# Shaping a minibinder for a Pseudoalteromonas histidine kinase

A methionine, flanked by other greasy side chains, marks a mostly helical site on our target, a Pseudoalteromonas protein containing a signal transduction histidine kinase internal region. Nothing here was tested at the bench: every structure and effect on binding is a model's prediction.

Target sequence: MFEKNAEAPLNPHFLFNSMNAIRYMIFENQDLASDLLGKLAELIRYQLNDGVTNTSFSDDLTQLEHLLDLEALRLEERFTLTKNLSKLVSPHPLPCSVLLPLVEYVFIKKDIYSVSHNNLVISTKEAGSALVFTLNLTQSPKIKSGDLPLDNLIEQLGMGNICSATQTCDANTYTMELTFNNEY

Starting binder, with 65 residues and two helices: MSEEERRKRREYRLEMKKISRKIDKALRKILKAFKKGPPSTEELDRLFQELMELFAEYLELKRRQ

Backbone model:
Amino acid sequence: MFEKNAEAPLNPHFLFNSMNAIRYMIFENQDLASDLLGKLAELIRYQLNDGVTNTSFSDDLTQLEHLLDLEALRLEERFTLTKNLSKLVSPHPLPCSVLLPLVEYVFIKKDIYSVSHNNLVISTKEAGSALVFTLNLTQSPKIKSGDLPLDNLIEQLGMGNICSATQTCDANTYTMELTFNNEY
Amino acid sequence: MSEEERRKRREYRLEMKKISRKIDKALRKILKAFKKGPPSTEELDRLFQELMELFAEYLELKRRQ
Repeated sequence: MFEKNAEAPLNPHFLFNSMNAIRYMIFENQDLASDLLGKLAELIRYQLNDGVTNTSFSDDLTQLEHLLDLEALRLEERFTLTKNLSKLVSPHPLPCSVLLPLVEYVFIKKDIYSVSHNNLVISTKEAGSALVFTLNLTQSPKIKSGDLPLDNLIEQLGMGNICSATQTCDANTYTMELTFNNEY
Repeated sequence: MSEEERRKRREYRLEMKKISRKIDKALRKILKAFKKGPPSTEELDRLFQELMELFAEYLELKRRQ
């Protein structure tokens, strides 16, 4: 069964460690610390109130970027982030958040906090009326094998008719691809 | 759905709304402190501890649904 507490983008461990990283950043760069705190606050507010409803792909992606910027700060050399994000023509409405809970689930199941290095690439592209989000996670040491129950997770989010997923997992790289169609 | 179940759902929603407002208020306190200039380590620790306690309460309520 999909555990709702485990699927929240913000868990107590993430929140505690993100705030500690921001506090230490104050001594190195106060403007950056303030900016990262703003991102954390936006992310918390986005999650509140019975989950996130009536959002957009653009907004959900922005909140995912906030999460990833905070993780990159926290993990330092253990986390490398590359963003290949296309500029979207329109926000693309979504009935609820999907990127955040799925990516956090991937991070938990691939245990990113316990490996020496994570190399994460996120990409977006528009293909006709469809939006495609791709995540590539390469880990040192070897990534845990096995597919994740993405179809079940998407269905539990109520997104089964809007979002579809494919995935592959080889020795070192996990790939998740989410496709959002505008069929009405 | 029984009347008791409907009442429990309403109670849950009210409690979640109440704690969410407390969290939002705590976040605004922290952001306001940063706008004035970076808070001292002691002030920031106090503000962050308040937020962490509220967020733990929020997650506990969410778990009970």

That methionine is the target's Met19. Each mutant changes one binder residue and is compared with the working design, the best so far.

## F48W

Problem: What does a larger ring do at position 48, in the binder's second helix?

Solution: Computed binding goes down. Phe48 rested against target Met19, whereas the tryptophan mutant cannot be placed reliably. The indole may be too bulky.

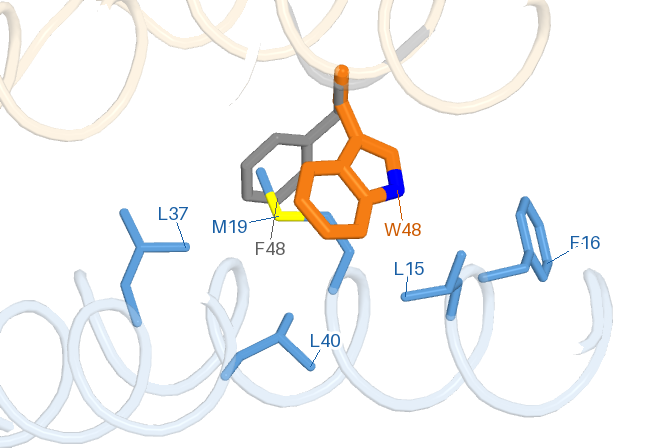
F48W near target Met19 and Leu37, with the old side chain gray, the new one orange and target residues blue. The close-ups each come from a single predicted structure, whose polar contacts are dashed; some don't hold up in repeat predictions, and the text doesn't count them.

## F48L

Problem: What about leucine there?

Solution: Predicted binding is much weaker, and the pose is again uncertain. With larger and smaller replacements both failing, the surface at target Met19 probably suits phenylalanine's size and flat shape.

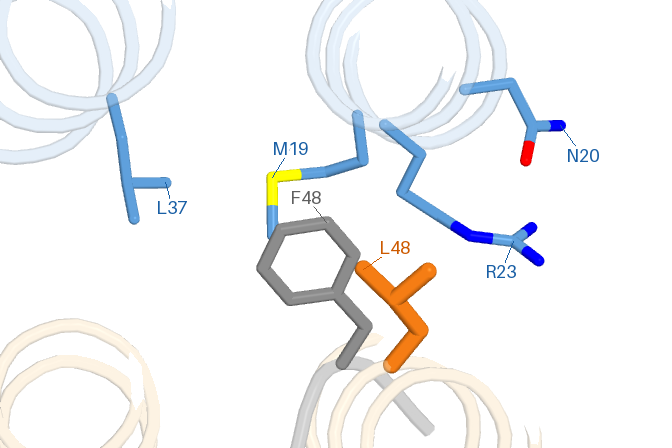
F48L near target Met19 and Arg23.

## F55Q

Problem: How does glutamine fare two turns further along?

Solution: Predicted affinity is far lower. Phe55 covered target Leu10 and Leu15, but the mutant finds no dependable placement. A polar amide is probably a poor partner for these leucines.

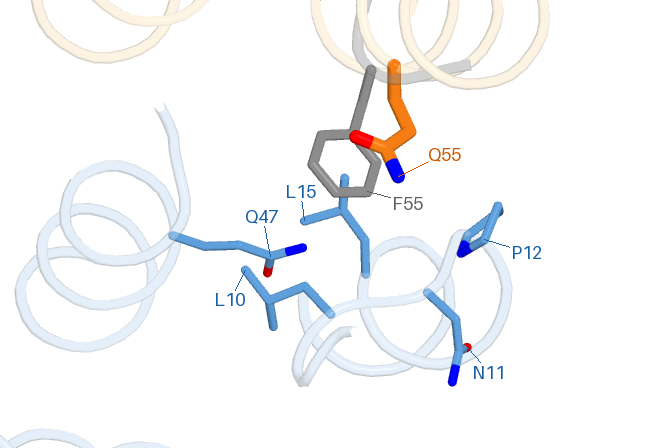
F55Q laid onto the earlier pose, near target Leu10 and Leu15.

## I30E

Problem: What happens with an acid at position 30, in the first helix?

Solution: The modelled interface deteriorates sharply. Ile30 touched target Leu37; with glutamate, no convincing complex forms. Burying a charge against leucine likely costs hydration without supplying a partner.

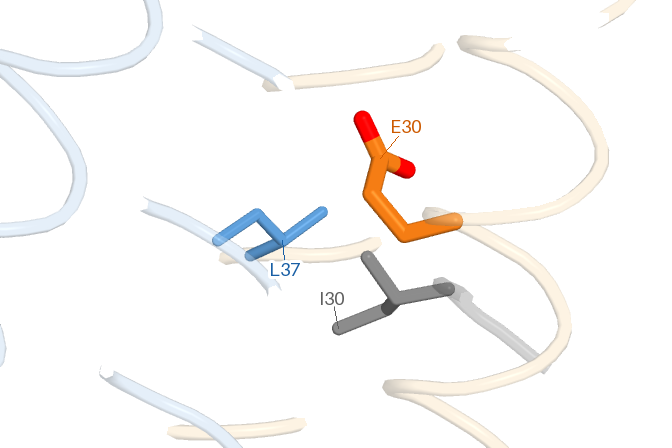
I30E beside target Leu37.

## L27W

Problem: How does tryptophan do one turn earlier?

Solution: It is predicted to be very harmful. Leu27 nestled against target Ala41 and Ile44, and the mutant's position is unresolved. Helices meeting closely over an alanine may leave no room for an indole.

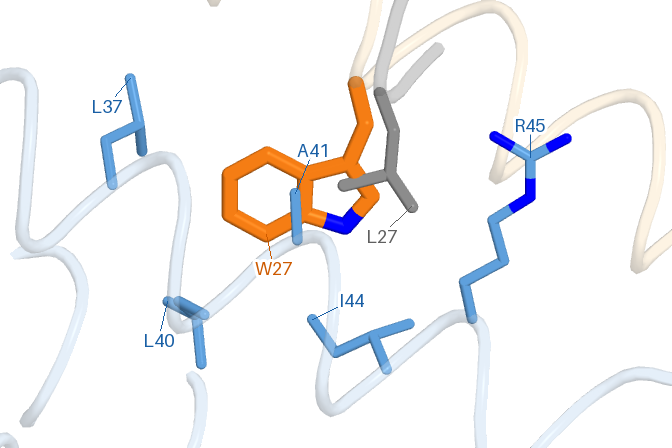
L27W near target Ala41, Ile44 and Arg45.

## D45W

Problem: What follows from trading an acid in the second helix for a ring?

Solution: Predicted binding is weaker. Asp45 formed a salt bridge with target Arg23, which tryptophan cannot reproduce, and the pose becomes doubtful. Lost charge pairing or added bulk could be responsible.

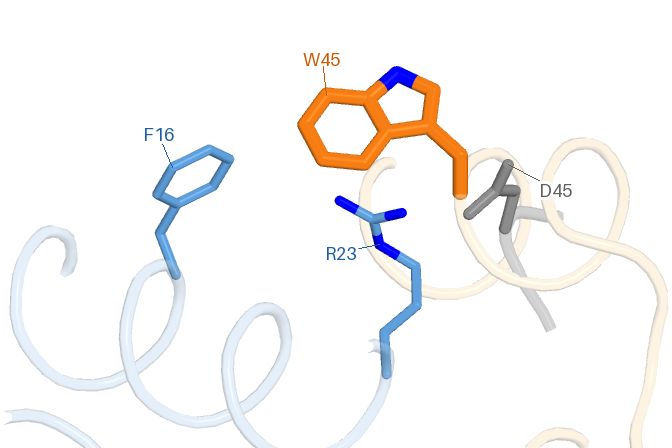
D45W near target Phe16 and Arg23.

## Y58E

Problem: How does glutamate serve late in the second helix?

Solution: Computed binding goes down steeply. Tyr58 lay against target Leu48, while the mutant has no trustworthy pose. A short, charged chain presumably cannot replace the ring's broad surface.

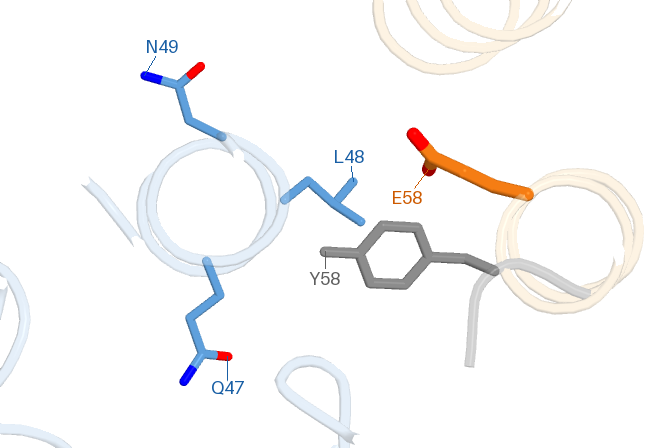
Y58E near target Gln47 and Leu48.

## Y58L

Problem: And a nonpolar replacement for that tyrosine?

Solution: Predicted affinity is again far lower, with no reliable placement. Greasiness alone seems insufficient beside target Leu48, so tyrosine's ring, reach or hydroxyl may matter.

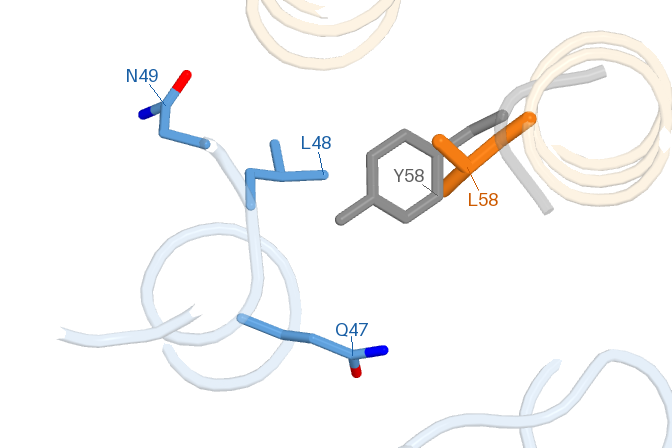
Y58L laid onto the earlier pose, near target Gln47 and Leu48.

## L59I

Problem: What does leucine's isomer do at the next position?

Solution: The change is predicted to be harmless, though no gain. Leu59 leaned on target Pro12, whereas isoleucine only grazes target Leu10, suggesting some tolerance here. The starting binder remains the working design.

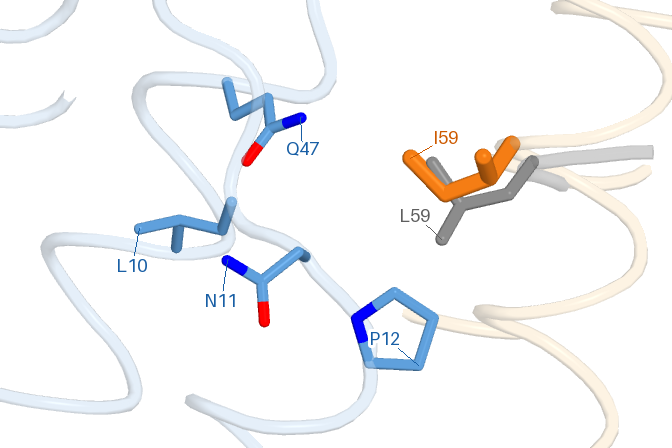
L59I near target Leu10 and Pro12.

## F34V

Problem: What comes of a smaller side chain near the end of the first helix?

Solution: The modelled interface improves. Phe34 touched target Ile26, Ser34 and Leu37. Valine gives up Ile26, keeps the others and gains a backbone hydrogen bond to target Gln30. Less bulk may let the helix settle closer. F34V enters the working design.

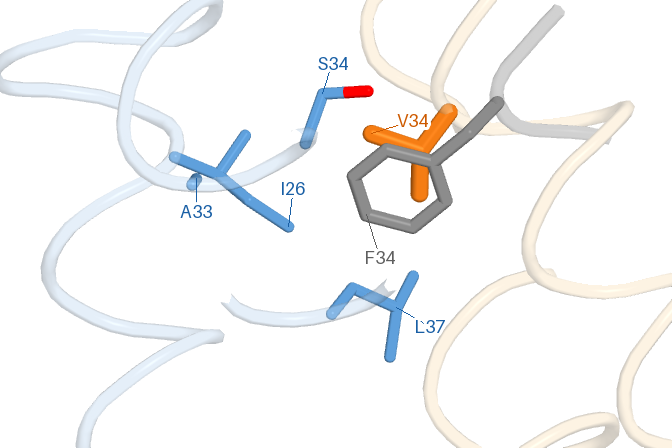
F34V near target Ile26, Ser34 and Leu37.

## M52F

Problem: How does a rigid ring compare with methionine midway along the second helix?

Solution: Predicted binding is weaker. Met52 reached target Leu15, Phe16 and Met19, but phenylalanine misses Leu15. Neighbors rearrange too: binder Phe48 gains target Ile26, while binder Leu27 loses target Ile44 and binder Val34 loses target Leu37. Methionine's flexibility probably fits this uneven surface better.

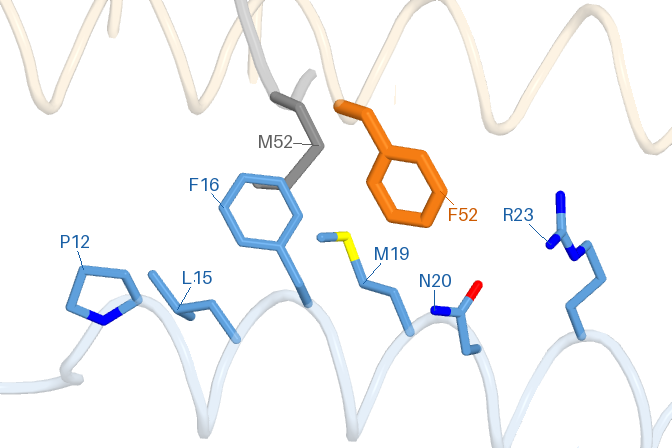
M52F near target Leu15, Phe16 and Met19.

## K62W

Problem: What does tryptophan do near the binder's C-terminus?

Solution: Computed binding goes up. Lys62 only brushed target Asp50 and Gly51; tryptophan lies against target Pro12, a pairing that often suits aromatic rings.

The binder also shifts. Its Arg13 forms a salt bridge with target Glu7 and its Met16 meets target Ala8, while its Val34 loses target Gln30 and Ser34. The gain may reflect this whole rearrangement. K62W joins F34V in the working design.

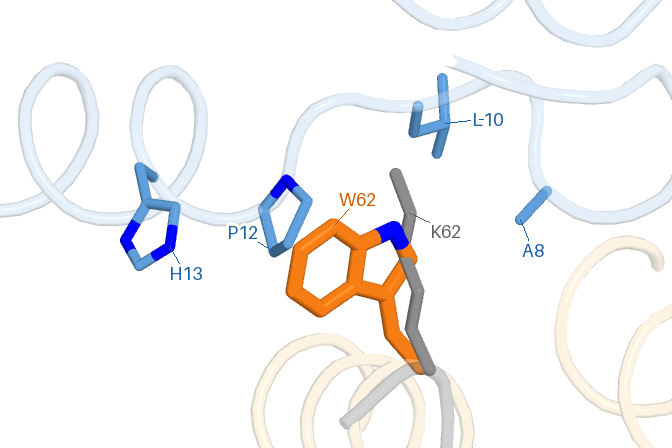
K62W near target Ala8, Leu10 and Pro12, with the old binder laid onto the new pose.

## Q65N

Problem: What happens when the binder's last side chain is shortened?

Solution: Predicted affinity is essentially unchanged. Gln65 hydrogen-bonded to target Asn5, whereas asparagine makes no lasting contact. Such an exposed bond may be worth little, or be offset as binder Phe48 picks up target Ile22. Gln65 stays.

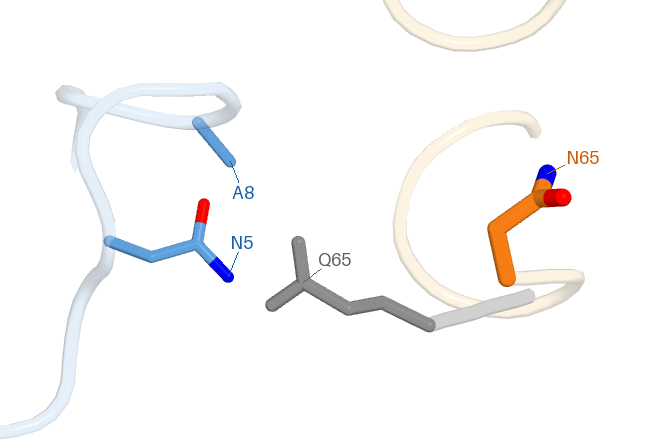
Q65N near target Asn5 and Ala8.

## T41R

Problem: How does arginine fare at the start of the second helix?

Solution: The modelled interface deteriorates. Both threonine and arginine touch target Phe27, but the binder moves. Its Val34 regains the bond to target Gln30, while its Asp24 loses one to target Asn49 and its Arg13 loses packing on target Glu7. The longer chain may favor a poorer alignment.

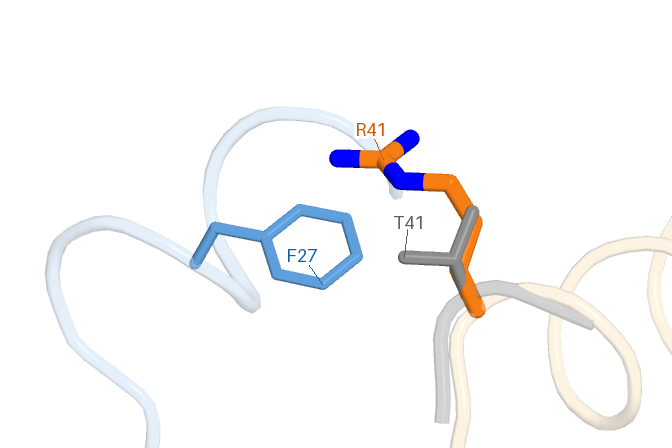
T41R beside target Phe27, with the old binder laid onto the new pose.

## P38Y

Problem: What does tyrosine do in the loop joining the binder's helices?

Solution: It is predicted to be harmful. Pro38 skimmed target Gln30, Asp31 and Ser34; tyrosine holds no stable contact, although binder Asp45 regains its salt bridge with target Arg23. The contacts explain little, but proline may help shape the turn.

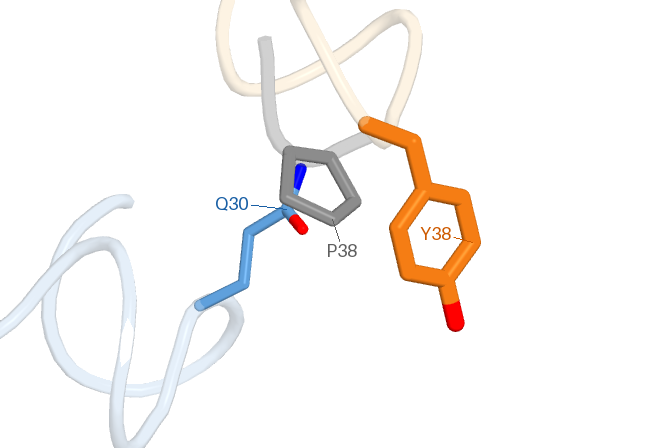
P38Y near target Gln30, with the old binder laid onto the new pose.

## F55L

Problem: Returning to position 55, how does leucine do?

Solution: Predicted binding is stronger. In the working design, Phe55 touches target Leu15, Met19 and Ile44; leucine exchanges Ile44 for Phe16. Binder Phe48 also gains target Ile22, while binder Asp24 loses its bond to target Asn49. Taken with F55Q, this suggests the position needs a nonpolar side chain but no ring. F55L is kept.

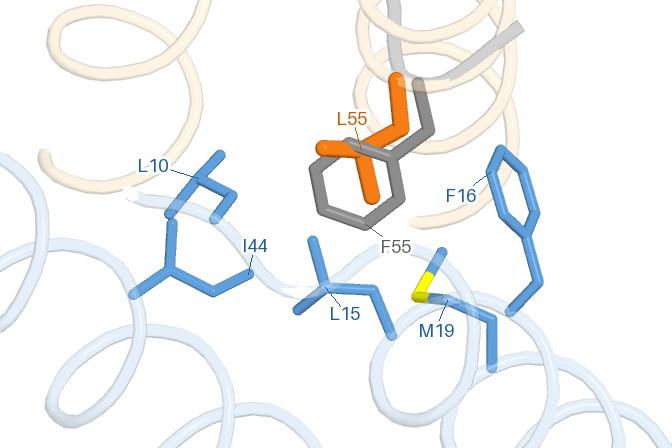
F55L near target Leu15, Phe16, Met19 and Ile44.

## What this target wants

The best design combines F34V, K62W and F55L, and its predicted binding is much stronger than the starting binder's.

Final sequence: MSEEERRKRREYRLEMKKISRKIDKALRKILKAVKKGPPSTEELDRLFQELMELLAEYLELWRRQ

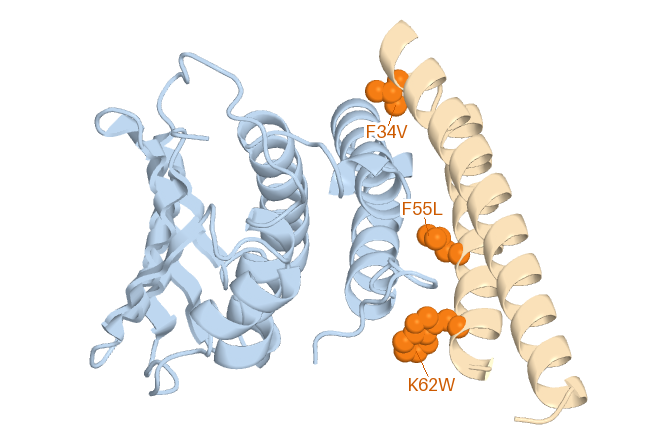
The final complex, target pale blue and binder pale orange, with changed side chains as orange spheres.

The predictions favor a closely fitted nonpolar core. The binder's Phe48, Leu51, Met52 and Leu55 gather around target Met19, with the last two also covering target Phe16. Position 48 prefers phenylalanine, 52 a flexible chain and 55 a compact aliphatic one. From the first helix, Leu27, Ile30 and Leu31 surround target Ala41.

At the edges, binder Arg13 and Asp24 pair with target Glu7 and Arg45, and binder Tyr58 now touches target Leu10 and hydrogen-bonds to its backbone. Valine at 34 and tryptophan at 62 are favored too, although neither is among the final model's main contacts.

The predictions argue against polar replacements at binder positions 30 and 55, extra bulk at 27, 41, 45, 48 and 52, removing the ring at 48 or 58, and tyrosine in place of the loop's Pro38.